Scientist: The target is an anti-sigma factor antagonist from Balneolaceae, and the site is a mostly helical surface with adjoining loops.

The target sequence is: MKYTIKEQFNCVIIKLKGNVMGGPGAEQFREDLHDLIEQDKTNVIVNLGKVKFINSSGLGIIIGALTTMRKAGGNLIICEADKKIENLLMITQLVSVFQHYRTEKEAIEHYQEG

The starting minibinder, 67 residues long, is: MSEFIEKMREVAKKYNEEGLEYMVEFAEEVGNEKFLEPHAKAFVKDSEDPEMVKEIIKVLKEAEENQ

Structure prediction before any mutation:
Amino acid sequence: MKYTIKEQFNCVIIKLKGNVMGGPGAEQFREDLHDLIEQDKTNVIVNLGKVKFINSSGLGIIIGALTTMRKAGGNLIICEADKKIENLLMITQLVSVFQHYRTEKEAIEHYQEG
Amino acid sequence: MSEFIEKMREVAKKYNEEGLEYMVEFAEEVGNEKFLEPHAKAFVKDSEDPEMVKEIIKVLKEAEENQ
């Protein structure tokens, strides 16, 4: 699981890349989220636009991230999910669980409009 | 506590499947195991661990028999 972190004015953008299937990268992802919480940076966007492949394990890791941020008083939203990712969300009945946006700009505007 | 949730948690822990464990915790937190069943079925379809899949199927079948 590979990703980059970019801070914006009122949010943090985590761009996931390649295969999101759990494994060792998931532990680092969790540690980075806890570091963000310690910094009171709890408005998170997960950008899925560079994800090539995701499975049920990877989706569970993202659900864990959502829960973590919400418990800290923040939120996690997603953007740029492709058709395959949208279908996985539908099959697992998670479409209504995530706030999802077509573009990263729209996701950023969600946090800027508060 | 739901027997379905607890048995699925035991499977997730036995096989170190963190994604499934997070889904168990999510379903437990929202008080609605309906989120766990579709996700467990997705694991049956896309997991590369046939032993875990066999146990997930067993838990799913037991839940259907106990309704």

Colleague: Every structure and every effect on binding here comes from computation, not from experiment.

Scientist: The first mutant is M23R+F35V+A42G. In binder helix 2, M23 rests against target G60 and I63. In helix 3, F35 meets target L94 and V97, while A42 grazes S56 and T92. What happens?

Colleague: It is predicted to be strongly deleterious, and no reliable complex emerges. Putting a charge on a nonpolar surface while shrinking two side chains could spoil the packing, but no single change can be blamed. The starting design remains our baseline.

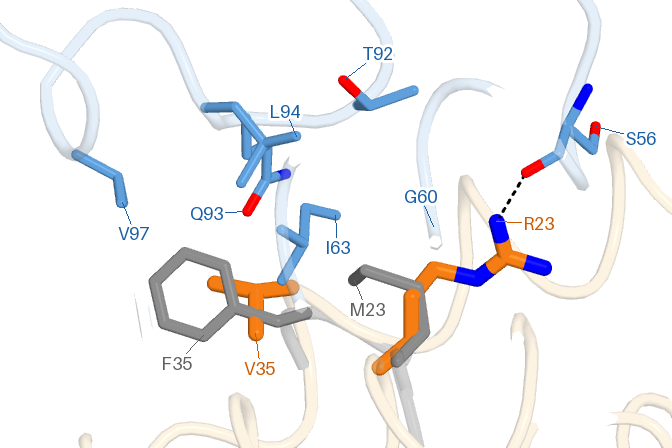
M23R and F35V are shown by target I63, L94 and V97, with old side chains gray, new ones orange and target residues blue. These views use one predicted model apiece and draw its polar contacts as dashes; the text counts only contacts that most of the models share.

Scientist: What about E18N? Binder E18, in helix 2, forms a salt bridge with target R30.

Colleague: That is predicted to be neutral, so the baseline stays. N18 only brushes target A26, suggesting that the salt bridge adds little.

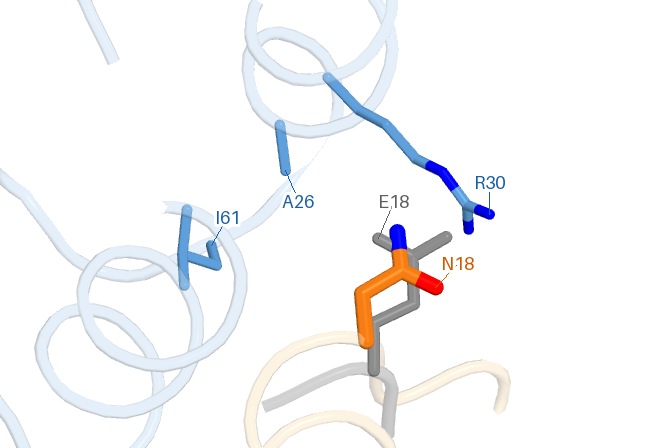
E18N is shown with target A26, R30 and I61.

Scientist: F43M replaces a helix 3 ring lying against target S56 and S57. How does it fare?

Colleague: It ranks higher and becomes the baseline. The M43 backbone hydrogen-bonds to target S56, and binder D46 and E48 gain packing against S56 and M21, respectively. Binder Y22 loses its hydrogen bond to target R30, and H39 its contact with L59. A flexible side chain may let this end of the helix settle more comfortably.

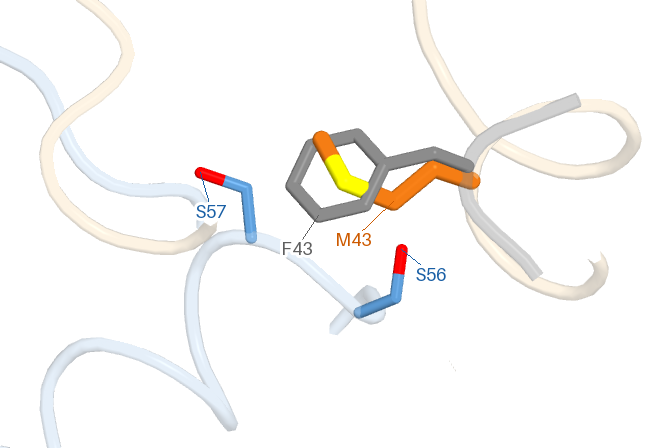
F43M is shown beside target S56 and S57.

Scientist: Next is G19L+F35L. Binder G19, in helix 2, lightly contacts target S57, G60 and I61, and F35 covers L94 and V97.

Colleague: The pair is predicted to impair binding severely, with no dependable docking arrangement. Leucine may not fit where glycine approaches the target helix, though losing the ring at position 35 could also matter.

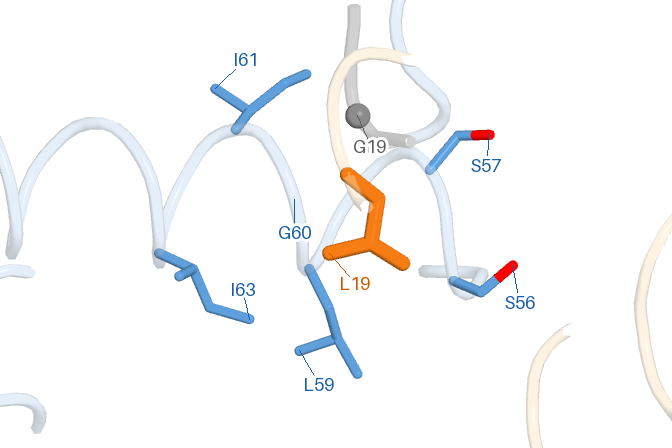
G19L is shown facing target S57, G60 and I61.

Scientist: And G19E alone, at that same spot by target S57, G60 and I61?

Colleague: It ranks far lower, again without a credible complex. Here position 19 is isolated, and crowding would account for both the glutamate and the leucine results.

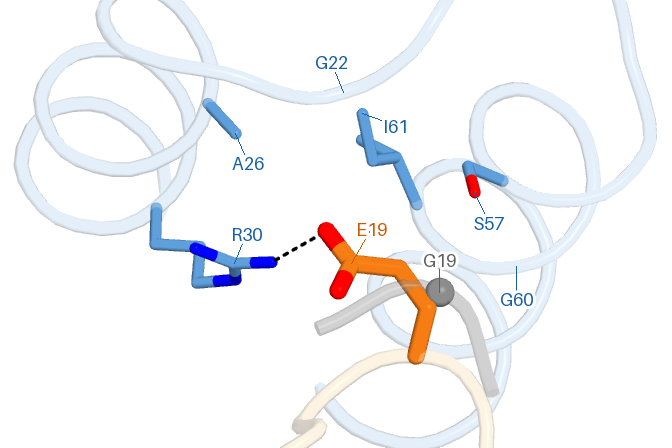
G19E is shown with target R30, S57, G60 and I61.

Scientist: Consider E17D+Y22W+E48D. Binder loop residue E17 hydrogen-bonds to target S57, Y22 in helix 2 lies across G60, I61 and G64, and loop residue E48 touches M21.

Colleague: This mutant is predicted to be harmful. D17 keeps the hydrogen bond, W22 meets target R30, I61 and G64, and D48 scarcely reaches M21. Binder E18 loses its salt bridge and sits near the like charge of target E27, while M43 loses its backbone bond. The larger ring may disturb its neighbors, but the changes cannot be separated.

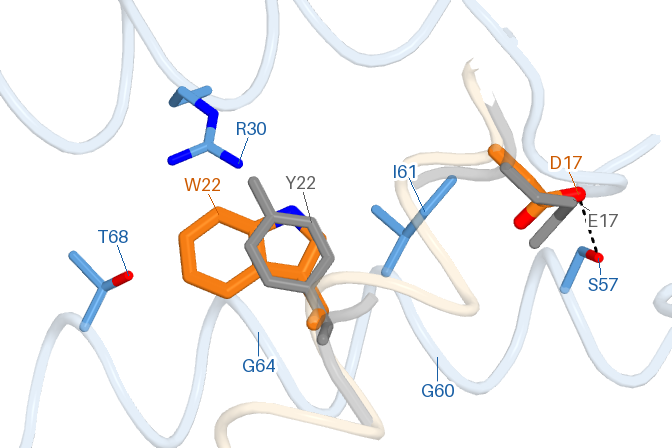
Y22W and E17D are shown with target R30, S57, I61 and G64.

Scientist: What if Y22V alone replaces that tyrosine over target G60, I61 and G64?

Colleague: It is predicted to be very harmful. V22 contacts target I63 and G64, and binder E18 picks up I61. Losing contact with G60, as tryptophan also does, may contribute, though the contacts do not fully explain so large a drop.

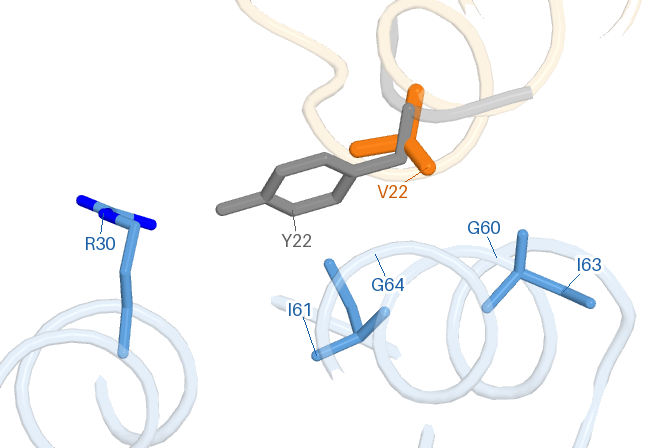
Y22V is shown near target G60, I63 and G64.

Scientist: Now F26S+H39K. Binder F26, in helix 2, sits against target I63 and V97. H39, in helix 3, touches target S56 and hydrogen-bonds to its backbone.

Colleague: This one ranks far below the baseline and has no trustworthy bound structure. Serine probably leaves a hydrophobic patch uncovered, and lysine may bring a charge that is costly to bury. Either could be responsible.

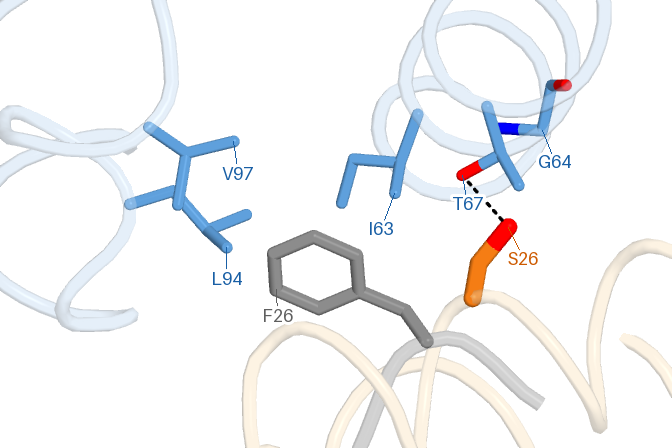
F26S is shown with target I63, L94 and V97.

Scientist: H39S+D46N alters two helix 3 residues that hydrogen-bond to the backbone of target S56. D46 also bonds to that serine's side chain and nestles against N55 and S56. What is the prediction?

Colleague: It is expected to impair binding greatly. The binder cannot be placed with confidence, perhaps because its hold around S56 is disturbed at two points at once.

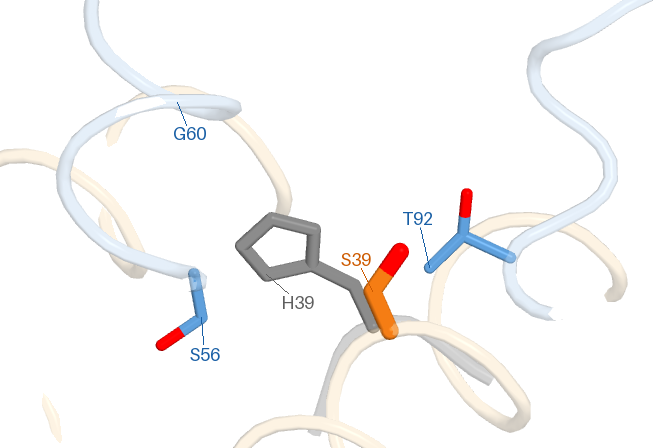
H39S is shown by target S56, G60 and T92.

Scientist: Then comes G19S+E29T+A42Y. Binder G19 skims target S57, G60 and I61, E29 in helix 2 forms a salt bridge with K71, and A42 just reaches S56, I91 and T92.

Colleague: It ranks lower. S19 hydrogen-bonds to the target S56 backbone, and Y42 bonds to the I54 backbone while contacting N55, S56, L59, L88 and T92. T29 gives up the salt bridge, which binder E25 takes over. However, binder E17 and H39 lose their hydrogen bonds, and F35 leaves target L94. The added bulk may create contacts at the expense of better ones.

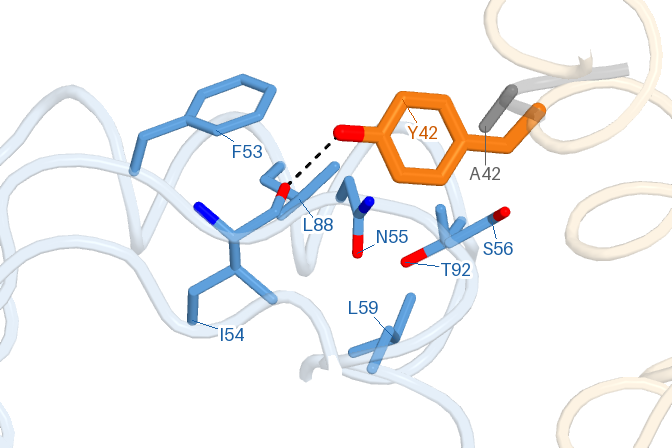
A42Y is shown among target I54, N55, L59, L88 and T92.

Scientist: How about H39F, replacing the histidine that touches target S56 and bonds to its backbone?

Colleague: It is predicted to improve binding and joins F43M in the baseline. F39 fits against target S56, G60 and T92. Binder A42 and M43 gain packing on I91 and S56, respectively, and Y22 regains its bond to R30, though E48 leaves M21. Nonpolar filling here seems worth more than the histidine's hydrogen bond.

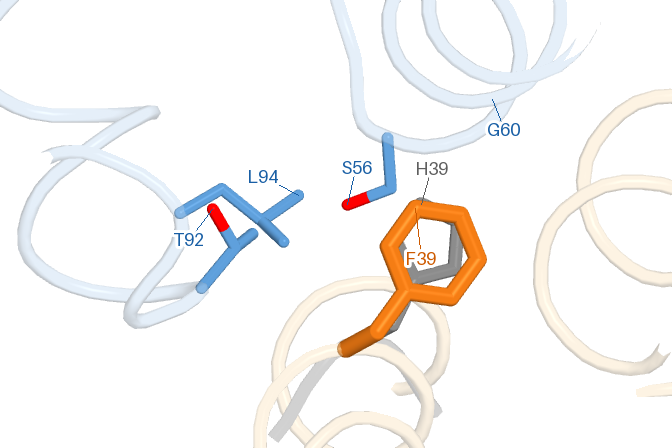
H39F is shown with target S56, G60 and T92.

Scientist: D46L swaps the aspartate that lies against target N55 and S56 and bonds to the serine's backbone and side chain. What follows?

Colleague: It is predicted to be highly deleterious. The binder shifts, leaving L46 in only glancing contact with target S56 and L88. Binder F35 loses L94, P38 loses T92, and M43 loses its backbone bond. The aspartate's hydrogen bonds, which a leucine side chain cannot make, probably hold helix 3 in register.

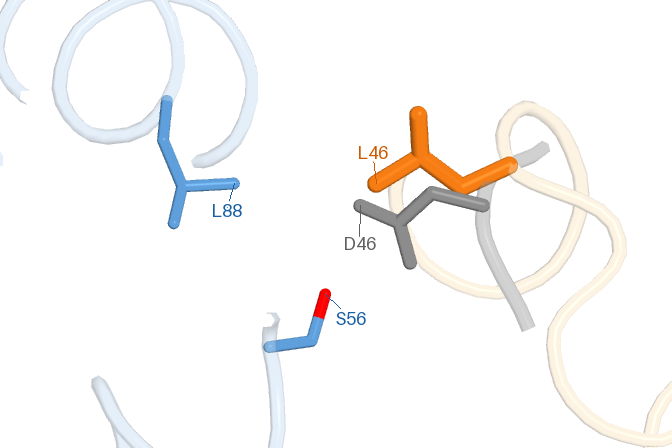
D46L is shown near target S56 and L88, with the old binder laid onto the new pose.

Scientist: Take Y22N+A42V. Binder Y22 currently bonds to target R30 and covers G60, I61 and G64, while A42 touches I91.

Colleague: The combination is predicted to be beneficial, and both changes carry forward. N22 hydrogen-bonds to the target G60 backbone and contacts G64, while V42 reaches both I91 and T92. Binder E18 gains I61, and M43 loses its backbone bond. Glycine leaves the target backbone accessible, which may suit a short amide better than valine or tryptophan, but the gain could also come from V42.

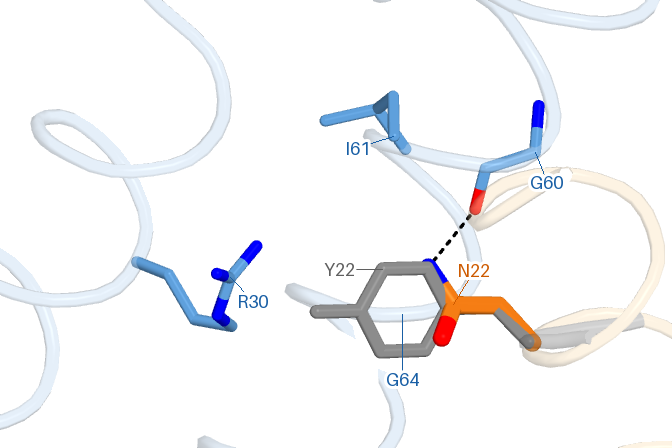
Y22N is shown with target R30, G60 and G64.

Scientist: What does E17L+M23Y do? Binder E17 bonds to target S57, and M23 now rests on I63 and L94.

Colleague: It ranks much lower. L17 has no lasting target contact, while Y23 keeps methionine's partners and bonds to the T92 backbone. Binder F35 trades L94 for Q93, and M43 and D46 lose packing on S56 and N55, respectively. The missing S57 bond could be the cause, or the rigid ring could be nudging helix 3.

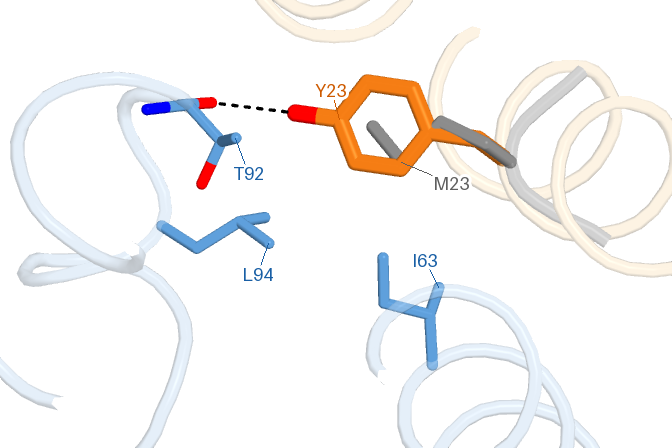
M23Y is shown beside target I63, T92 and L94.

Scientist: F35Y adds a hydroxyl to the ring on target L94 and V97. Does that matter?

Colleague: It is predicted to be harmless but no improvement, so the baseline keeps F35. Y35 has the same partners, which suggests that the ring does the work.

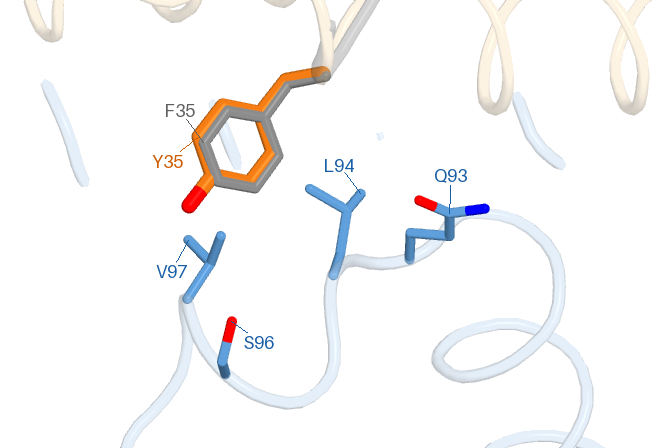
F35Y is shown with target L94 and V97.

Scientist: And E6K+F35Y+P38A? Binder E6, in helix 1, has no consistent target contact. F35 lies on target L94 and V97, and P38, in helix 3, on T92 and Q93.

Colleague: Together they are predicted to be helpful, and all three enter the baseline. K6 still makes no stable contact, Y35 adds target Q93, and A38 keeps proline's partners, while binder F39 loses T92. Since F35Y alone looks neutral, the other changes or the combination probably matter. Alanine may suit the helix better than proline, but the contacts do not settle it.

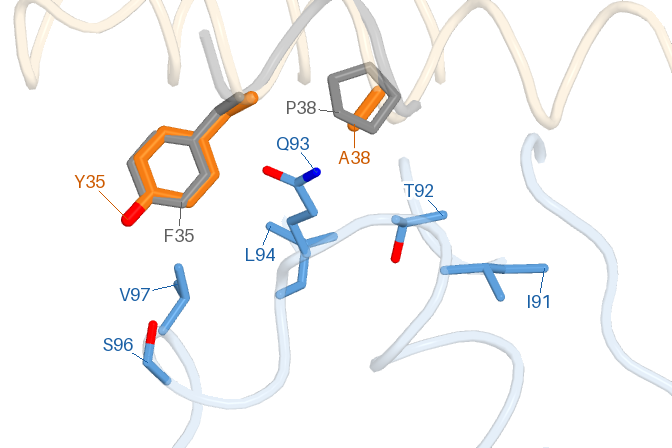
F35Y and P38A are shown with target T92, Q93, L94 and V97.

Scientist: Which design is best overall?

Colleague: That last mutant, which ranks far higher than the start and carries E6K+Y22N+F35Y+P38A+H39F+A42V+F43M.

Its sequence is: MSEFIKKMREVAKKYNEEGLENMVEFAEEVGNEKYLEAFAKVMVKDSEDPEMVKEIIKVLKEAEENQ

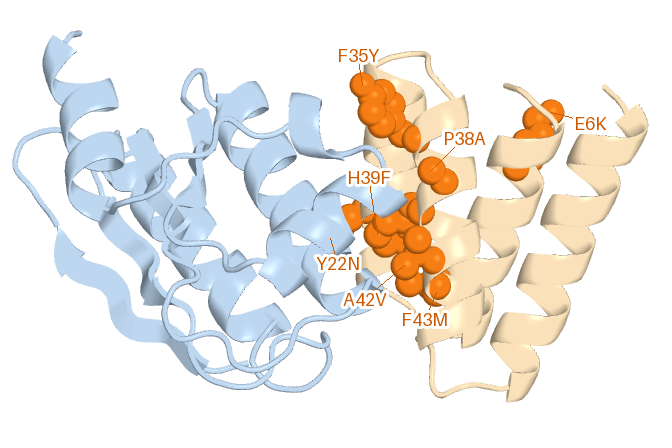
The final complex is shown with the target pale blue, the binder pale orange and side chains that differ from the start as orange spheres.

Scientist: So what does this target want from a binder?

Colleague: The predictions favor nonpolar packing held in place by a few hydrogen bonds. Binder M23, F26 and an aromatic ring at 35 cover target I63, L94 and V97, while compact A38 and V42 meet the stretch from I91 to Q93. Around target S56 and S57, single changes support phenylalanine at binder position 39, methionine at 43 and a hydrogen-bonding aspartate at 46. Binder E17 and N22 supply bonds to target S57 and G60, though their support comes only from combined changes, and the E18 salt bridge looks dispensable.

The predictions favor keeping glycine at binder position 19, and argue most directly against glutamate there, valine at 22 and leucine at 46. With less certainty, they also discourage stripping the rings from 26 and 35, or putting tyrosine at 23 or 42, even where it adds contacts.